The starting design was a 66-residue minibinder directed at Hcp, the tube protein of a type VI secretion system, from Bryobacterales.

Target sequence: MGDIVMDIKNPKIEGDCAIQGHEKKIMIESISWGATASVATTGHGSGQTFGGTALGDIVLTKHADASSPKLFNHCANGKEIEEIEIMILASGKNMNQPIMTYKLSGVLVSGLSTGGGGGDGYLQETVSLAVRKMEMNYRQLDENGNFIDNFPATYDLKVMQAQ

Starting binder: GDPRPPEDRIYSLYFAVIRDPSLANKKRLARELRRHSLPGSEPEQLLAMQLAVRGIEVDFDEVLAQ

This is the structural model for those sequences.
């Protein structure tokens, strides 16, 4: 498994990434997120049913870089980022091609924390993202490292139900 | 007033509650939801659950009664 990079689009927010094909993107150390499905409560006389899924914040760790002040500004002012793409890159034959992608739409930077220490003089940051929509795609490789299929899924926070 | 479409207004108010879970912001979200959804509907239940996983409790009926 190769590196994780984040591409922030609209507004564009650049980092220090030097990976060929991903220059000025944001290097990510780890990504974590979870979804919680509700248990449907069908059979109640009230006629109420619910079978939705809640998506928690997407939590990222990274070293401080050129993106850090701008991410802090978005956290402080609450202005949305229209689109973020997070990519886990392949190694070997398909080096630097994404094998897992998360396309995030309508993004609030809901938290930013930072901590420093150690002898190397770098700062570690944790960034929390709340999203309206997340589209994920896994690219399957064959025995020779060629991409052979895609496995997409979408989470869309549906805030309206007409009928 | 706030421009259409209503869905974008609801998302914006939901994010406002995430940033500041005051009664005033909860009321704004609740009012906009009720213009477009019935009490206890799926959007209300989903948004309450979304806020609850973030540690923010909201009861839309109670909020609107205040």
């Amino acid at each position: 498994m190769g590196d994780i990079v984040m591409d922030i689009k609209n507004p564009k927010i650049e980092g220090d990434c030097a990976i060929q094909g991903h220059e000025k993107k944001i290097m990510i150390e780890s990504i974590s997120w979870g979804a919680t499905a509700s248990v449907a409560t069908t059979g109640h006389g009230s006629g109420q049913t619910f079978g939705g899924t809640a998506l928690g914040d997407i939590v990222l760790t990274k070293h401080a870089d050129a993106s850090s002040p701008k991410l802090f500004n978005h956290c402080a002012n609450g202005k949305e980022i229209e689109e973020i793409e997070i990519m886990i890159l392949a190694s070997g034959k398909n080096m630097n091609q994404p094998i897992m992608t998360y396309k995030l739409s309508g993004v609030l930077v809901s938290g930013l924390s930072t901590g420093g220490g150690g002898g190397d003089g770098y700062l570690q940051e944790t960034v929390s993202l709340a999203v309206r929509k997340m589209e994920m795609n896994y690219r399957q490789l064959d025995e020779n490292g060629n991409f052979i299929d895609n496995f997409p899924a979408t989470y869309d926070l549906k805030v309206m139900q007409a009928q | 007033g706030d421009p259409r479409p209503p869905e974008d207004r609801i998302y914006s108010l939901y994010f406002a509650v995430i940033r500041d879970p005051s009664l005033a912001n909860k009321k704004r979200l609740a009012r906009e939801l009720r213009r477009h959804s019935l009490p206890g509907s799926e959007p209300e239940q989903l948004l309450a659950m979304q806020l609850a996983v973030r540690g923010i409790e909201v009861d839309f009926d109670e909020v609107l009664a205040q």

The binder met its target mainly through helices 1 and 3. Helix 1 ran from the target's V159 and M160, past R132, to L108 and the backbone of C75 and A76. Helix 3 lay against the target's A54, L55 and D57 and the loop from L157 to Q161. All structures and binding effects described here were computed, and none was measured by experiment.

## Variant 1: L33->P

The substitution L33->P fell in helix 2, where the leucine only grazed the target's V159. Put simply, it was predicted to make the binder stick much less tightly, and no reliable bound arrangement emerged. So slight a contact hardly explained the loss. Proline lacks a backbone amide hydrogen, and probably disrupted the helix.

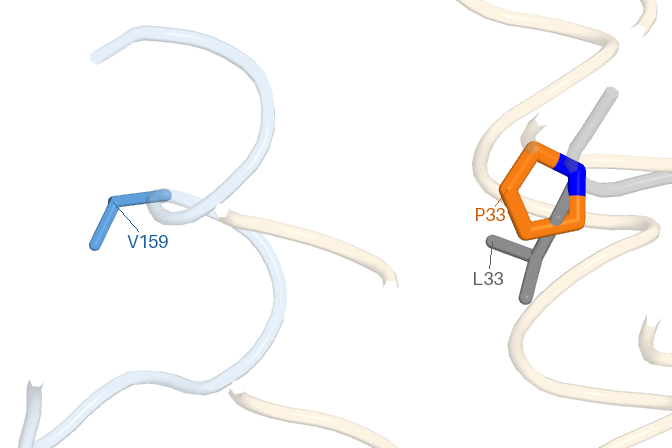
L33->P near the target's V159, with the old side chain in gray, the new one in orange and target residues in blue. In every panel, a dashed line is a polar contact in that particular model; the text follows the consensus of the predictions, so the two can differ.

## Variant 2: E7->P and R19->K

Both substitutions lay in helix 1. E7 had rested on the target's V159 and M160, while R19 hydrogen-bonded to the backbone of C75 and A76 and lay against G78 and L108. The variant's predicted grip loosened sharply, and it could not be placed on the target with confidence. Proline may have strained the helix, and lysine lacks arginine's broad array of hydrogen-bond donors, but the two effects could not be separated.

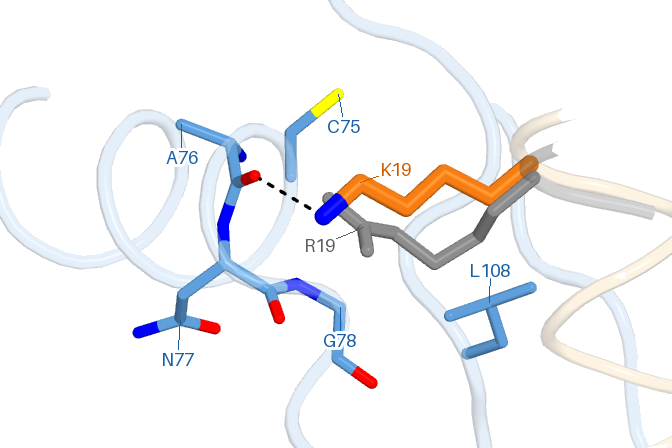
R19->K beside the target's C75, A76, G78 and L108.

## Variant 3: Q50->Y

In helix 3, Q50 touched the target's A54 and L157 and hydrogen-bonded to the backbone of L55. Introducing Q50->Y lowered predicted binding greatly, leaving no trustworthy model of the complex. A rigid aromatic ring was probably too bulky for a site that had held a slender, polar side chain.

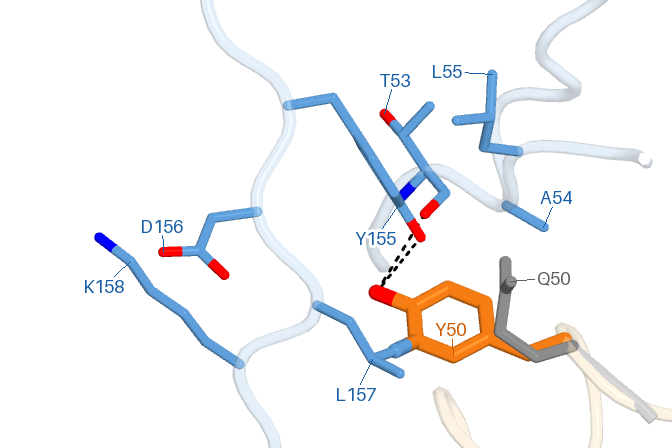
Q50->Y among the target's A54, L55, Y155 and L157.

## Variant 4: I10->A

I10, in helix 1, lay against the target's V159 and M160. Shortening it with I10->A made the binder stick less tightly in the prediction. Alanine reached only V159, and the binder's P6, E7 and P43 each lost a contact with the same pair, although its V53 picked up the target's A54. The larger side chain apparently helped seat a whole nonpolar cluster.

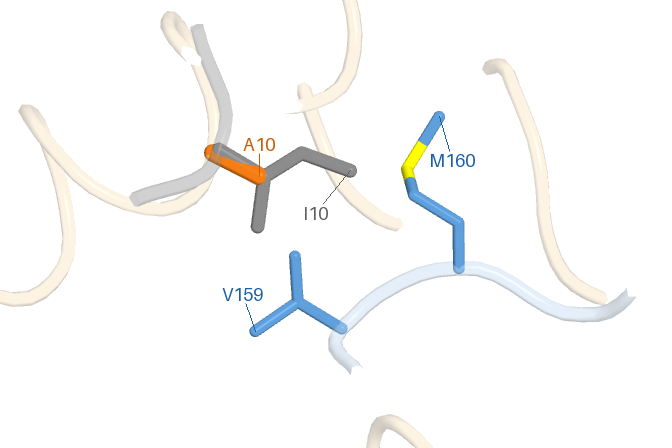
I10->A next to the target's V159 and M160.

## Variant 5: L46->A and R54->A

Two side chains of helix 3 were trimmed together. L46 had leaned on the target's L157, and R54 had formed a salt bridge with D57 and a hydrogen bond to the backbone of L55. The modelled grip loosened greatly. The binder's new A46 merely brushed the target's L157 and K158, and the alanine replacing R54 made no lasting contact. Lost nonpolar packing, lost polar bonds or both could have been responsible.

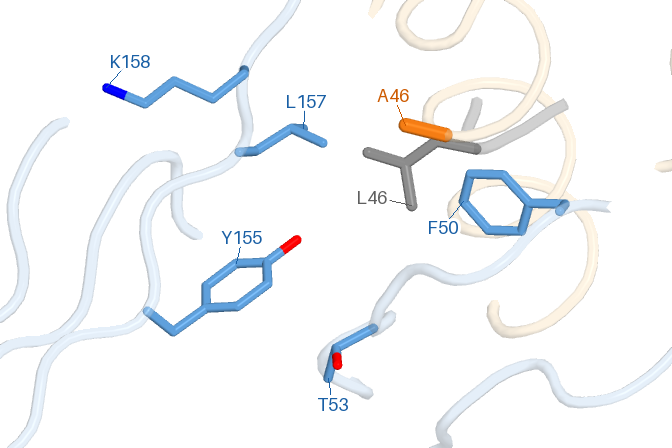
L46->A near the target's Y155, L157 and K158.

## Variant 6: Y11->F and L47->I

Y11, in helix 1, sat against the target's R132, L157 and V159 and hydrogen-bonded to the L157 backbone. L47, in helix 3, touched L157 and V159. Introducing Y11->F and L47->I raised predicted binding, and this variant became the current lead.

F11 kept all three packing partners without the hydrogen bond, while I47 touched only V159. The binder's L46 shifted from the target's L157 to G52, and its V53 met the target's A54. The helices may have settled into a better fit, though this variant alone could not assign the credit.

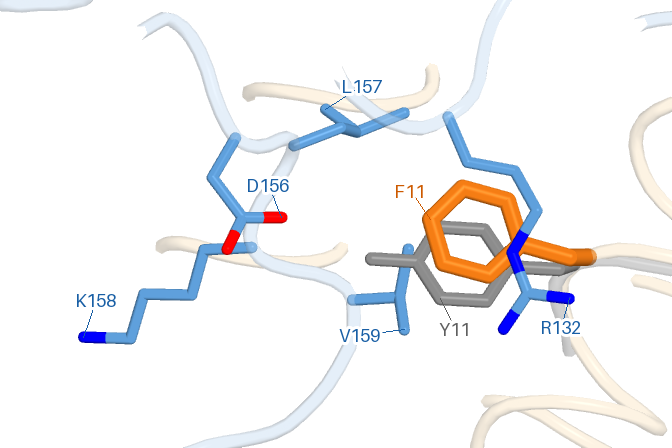
Y11->F against the target's R132, L157 and V159.

## Variant 7: L38->P

The binder's L38, in the loop between helices 2 and 3, touched the target's Q161 and hydrogen-bonded to it through its own backbone. With L38->P, the binder was expected to stick about as well as before, and the current lead was kept. Proline retained the packing but lost the hydrogen bond. Its stiffening of the loop may have compensated, or the bond may have been worth little.

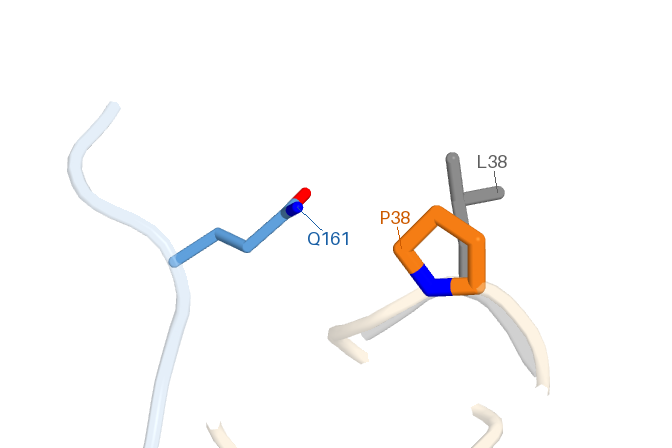
L38->P beside the target's Q161.

## Variant 8: R19->S

R19->S replaced the helix 1 arginine that bonded to the target's C75 and A76 backbone and rested on G78 and L108. The computed grip loosened. Serine made only glancing contact with L108 and was apparently too short to reach the backbone carbonyls. Such groups, exposed at the end of a target helix, are natural partners for a long, positively charged donor.

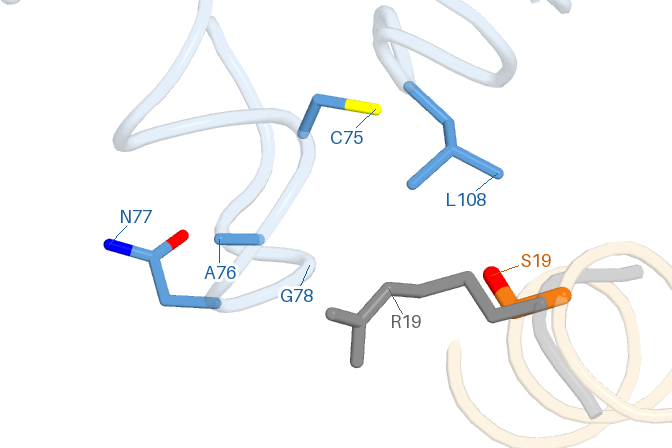
R19->S facing the target's C75, A76, G78 and L108.

## Variant 9: F11->Y

F11->Y restored the hydroxyl to the ring lying against the target's R132, L157 and V159, with the binder's I47 left in place. Introducing it lowered predicted binding. Tyrosine kept the same neighbors and regained its hydrogen bond to the L157 backbone, so phenylalanine was favored here despite making one bond fewer. That bond perhaps failed to repay the cost of stripping water from the hydroxyl.

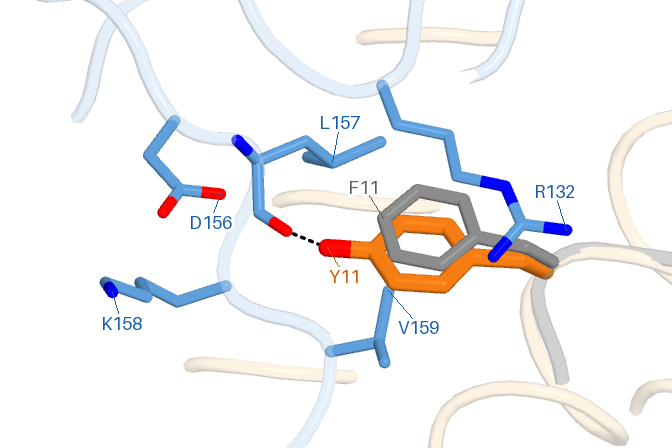
F11->Y between the target's R132, L157 and V159.

## Variant 10: F15->H and L38->P

F15, in helix 1, spread across the target's E80, G106, L108, A130 and R132, while the binder's L38 touched and hydrogen-bonded to Q161. Together, F15->H and L38->P were predicted to make the binder stick far less tightly. H15 retained only L108, P38 had no persistent contact, and the binder's M49 lost the target's G52 and T53. Since L38->P alone had been tolerated, histidine was the likelier cause, its smaller, polar ring being a poor cover for this broad patch.

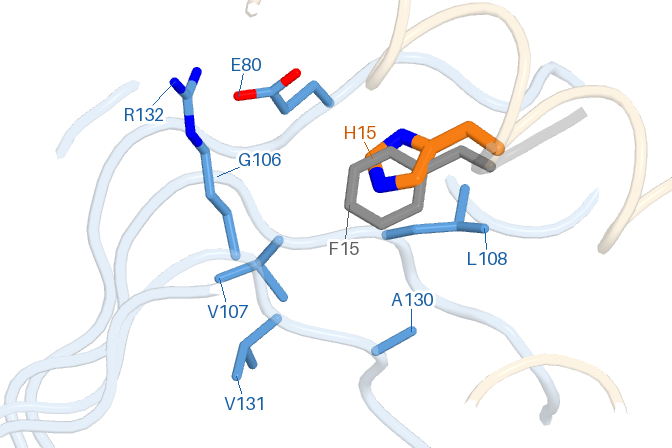
F15->H over the target's E80, G106, L108, A130 and R132.

## Variant 11: M49->Y

M49, in helix 3, lay along the target's S38, G52, T53 and A54. The predicted grip of the M49->Y variant loosened. Tyrosine hydrogen-bonded to the backbone of the target's T36 and touched its T36, S38, F50 and A54, but gave up G52 and T53. The binder's E7 also came near the like-charged D156 of the target. Flexible methionine probably followed these strands more closely than a ring could.

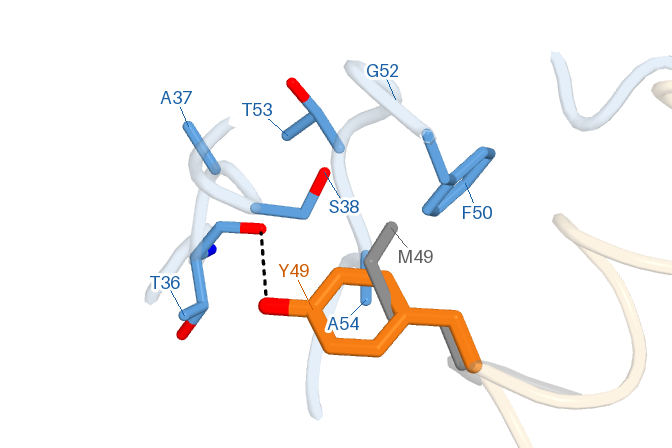
M49->Y near the target's T36, S38, G52, T53 and A54.

## Variant 12: P43->Y

P43, early in helix 3, nestled against the target's V159, M160 and Q161. Introducing P43->Y lowered computed binding steeply. Tyrosine only skimmed L157, and although a few contacts formed elsewhere, the binder's D8 lost its salt bridge to the target's R132, P6 left M160 and E7 left V159. The large ring seemed to have pushed the binder out of register.

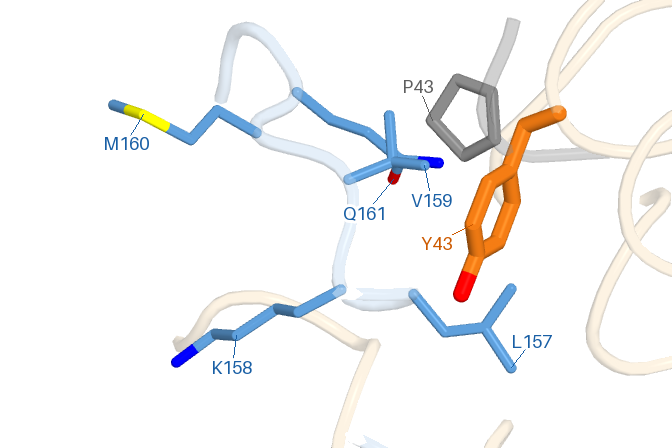
P43->Y along the target's L157 to Q161.

## Variant 13: P43->G

P43->G removed the same proline ring from the target's V159, M160 and Q161. In the prediction, this made the binder stick much less tightly. Glycine scarcely reached V159, the binder's Y14 lost the target's L157, and its L38 lost the hydrogen bond to Q161. With both a larger and a smaller residue disfavored, proline appeared to supply a close fit as well as a rigid backbone.

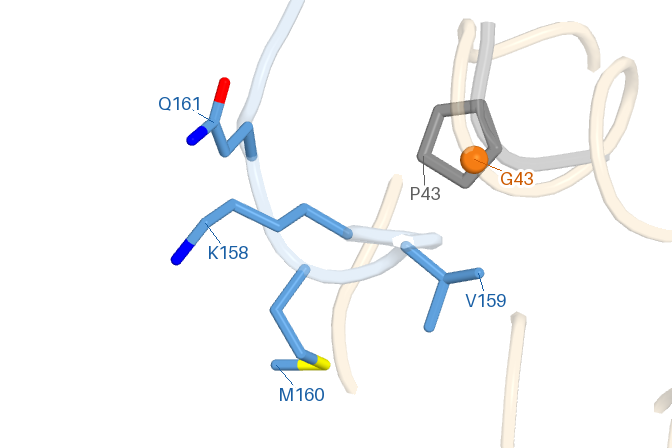
P43->G beside the target's V159, M160 and Q161.

## Variant 14: E42->N

E42, near the start of helix 3, had only a faint contact with the target's G51 in the current lead. The modelled grip of the E42->N variant loosened. Asparagine found no stable partner, the binder's I10 and P43 lost the target's M160, and its L38 lost the bond to Q161. The cause was probably indirect, since a negative charge near a helix's amino end can stabilize it, and may also have attracted the target's nearby K158.

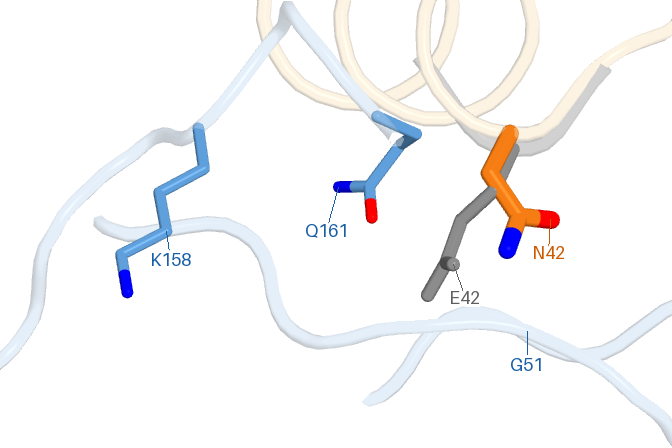
E42->N near the target's G51, K158 and Q161.

## Variant 15: L51->F

L51, in helix 3, had no sustained contact with the target. Introducing L51->F raised predicted binding, and the variant became the current lead. Phenylalanine also stayed off the target, and the only addition was the binder's R54 resting on the target's G56. The contacts did not really explain the gain, though better packing within the binder was a possibility.

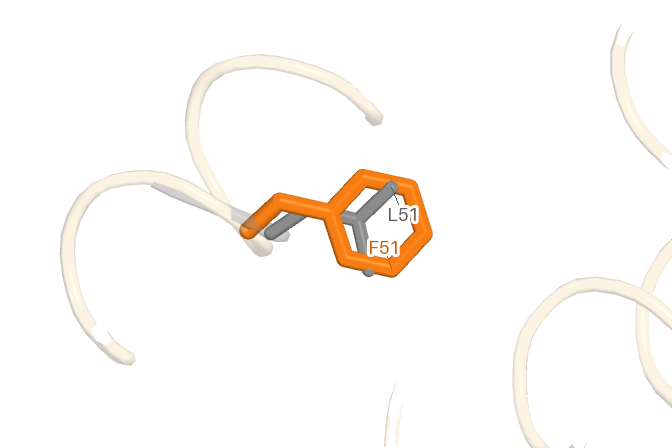
L51->F, with no target residue close enough to be drawn.

## Variant 16: Q50->E

In the current lead, the binder's Q50 touched the target's A54 and L157 and hydrogen-bonded to Y155 and the backbone of T53 and L55. Put simply, Q50->E was predicted to make the binder stick more tightly, and it was carried forward.

Glutamate kept the packing and the bonds to Y155 and L55, and exchanged the T53 bond for one to the G56 backbone. Elsewhere, the binder's E42 formed a salt bridge with the target's K158, P43 reached K158 and S37 bonded to the Q161 backbone, while R54 lost its bond to L55. A carboxylate of nearly glutamine's shape probably suited the backbone amides here, without the bulk of tyrosine.

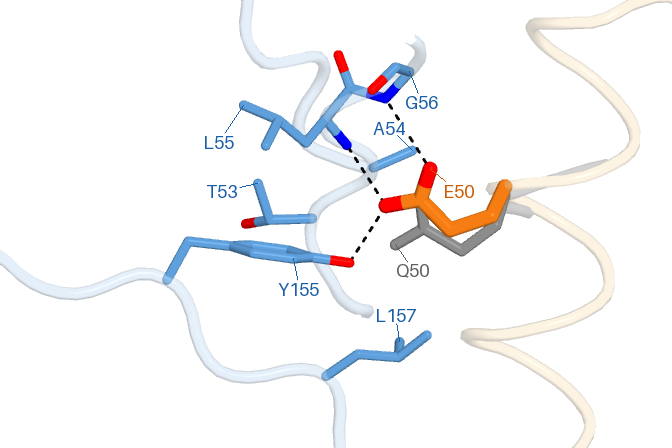
Q50->E among the target's T53, L55, G56, Y155 and L157.

## The final design and the target's preferences

The best design overall carried Y11->F, L47->I, Q50->E and L51->F. It was predicted to bind far better than the starting design, with a confidently modelled interface.

Final binder: GDPRPPEDRIFSLYFAVIRDPSLANKKRLARELRRHSLPGSEPEQLIAMEFAVRGIEVDFDEVLAQ

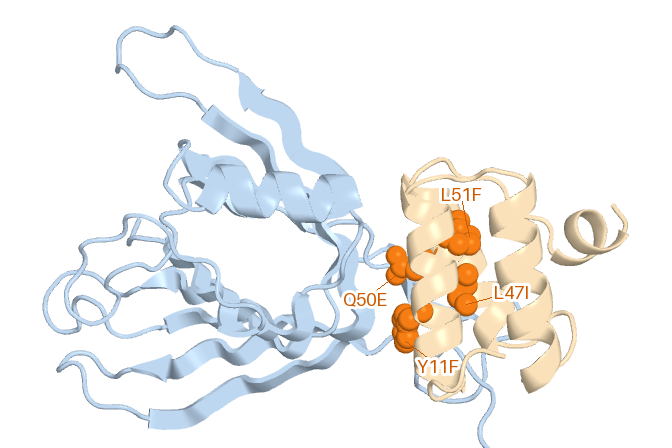
The final complex, with the target in pale blue, the binder in pale orange and side chains that differ from the start as orange spheres.

The predictions favored close nonpolar packing around the target's L157, V159 and M160, supplied by the binder's I10, F11 and compact P43, with I47 alongside. They also favored phenylalanine at binder position 15, over the target's L108 and A130, and flexible methionine at position 49, along the target's G52 to A54.

The preferred polar residues were a long arginine at binder position 19, reaching the target's C75 and A76 backbone, and glutamate at position 50, facing Y155 and the L55 and G56 backbone. The binder's D8, E42 and R54 paired with the target's R132, K158 and D57, although only E42 was changed on its own. Away from the interface, phenylalanine was favored at binder position 51.

The predictions disfavored tyrosine at binder positions 11, 43, 49 and 50, small residues at 10, 19 and 43, trimming 46 and 54 together, and proline within helix 2, though proline was tolerated in the loop at 38. On this target, an extra hydrogen bond appeared to be no substitute for a good fit.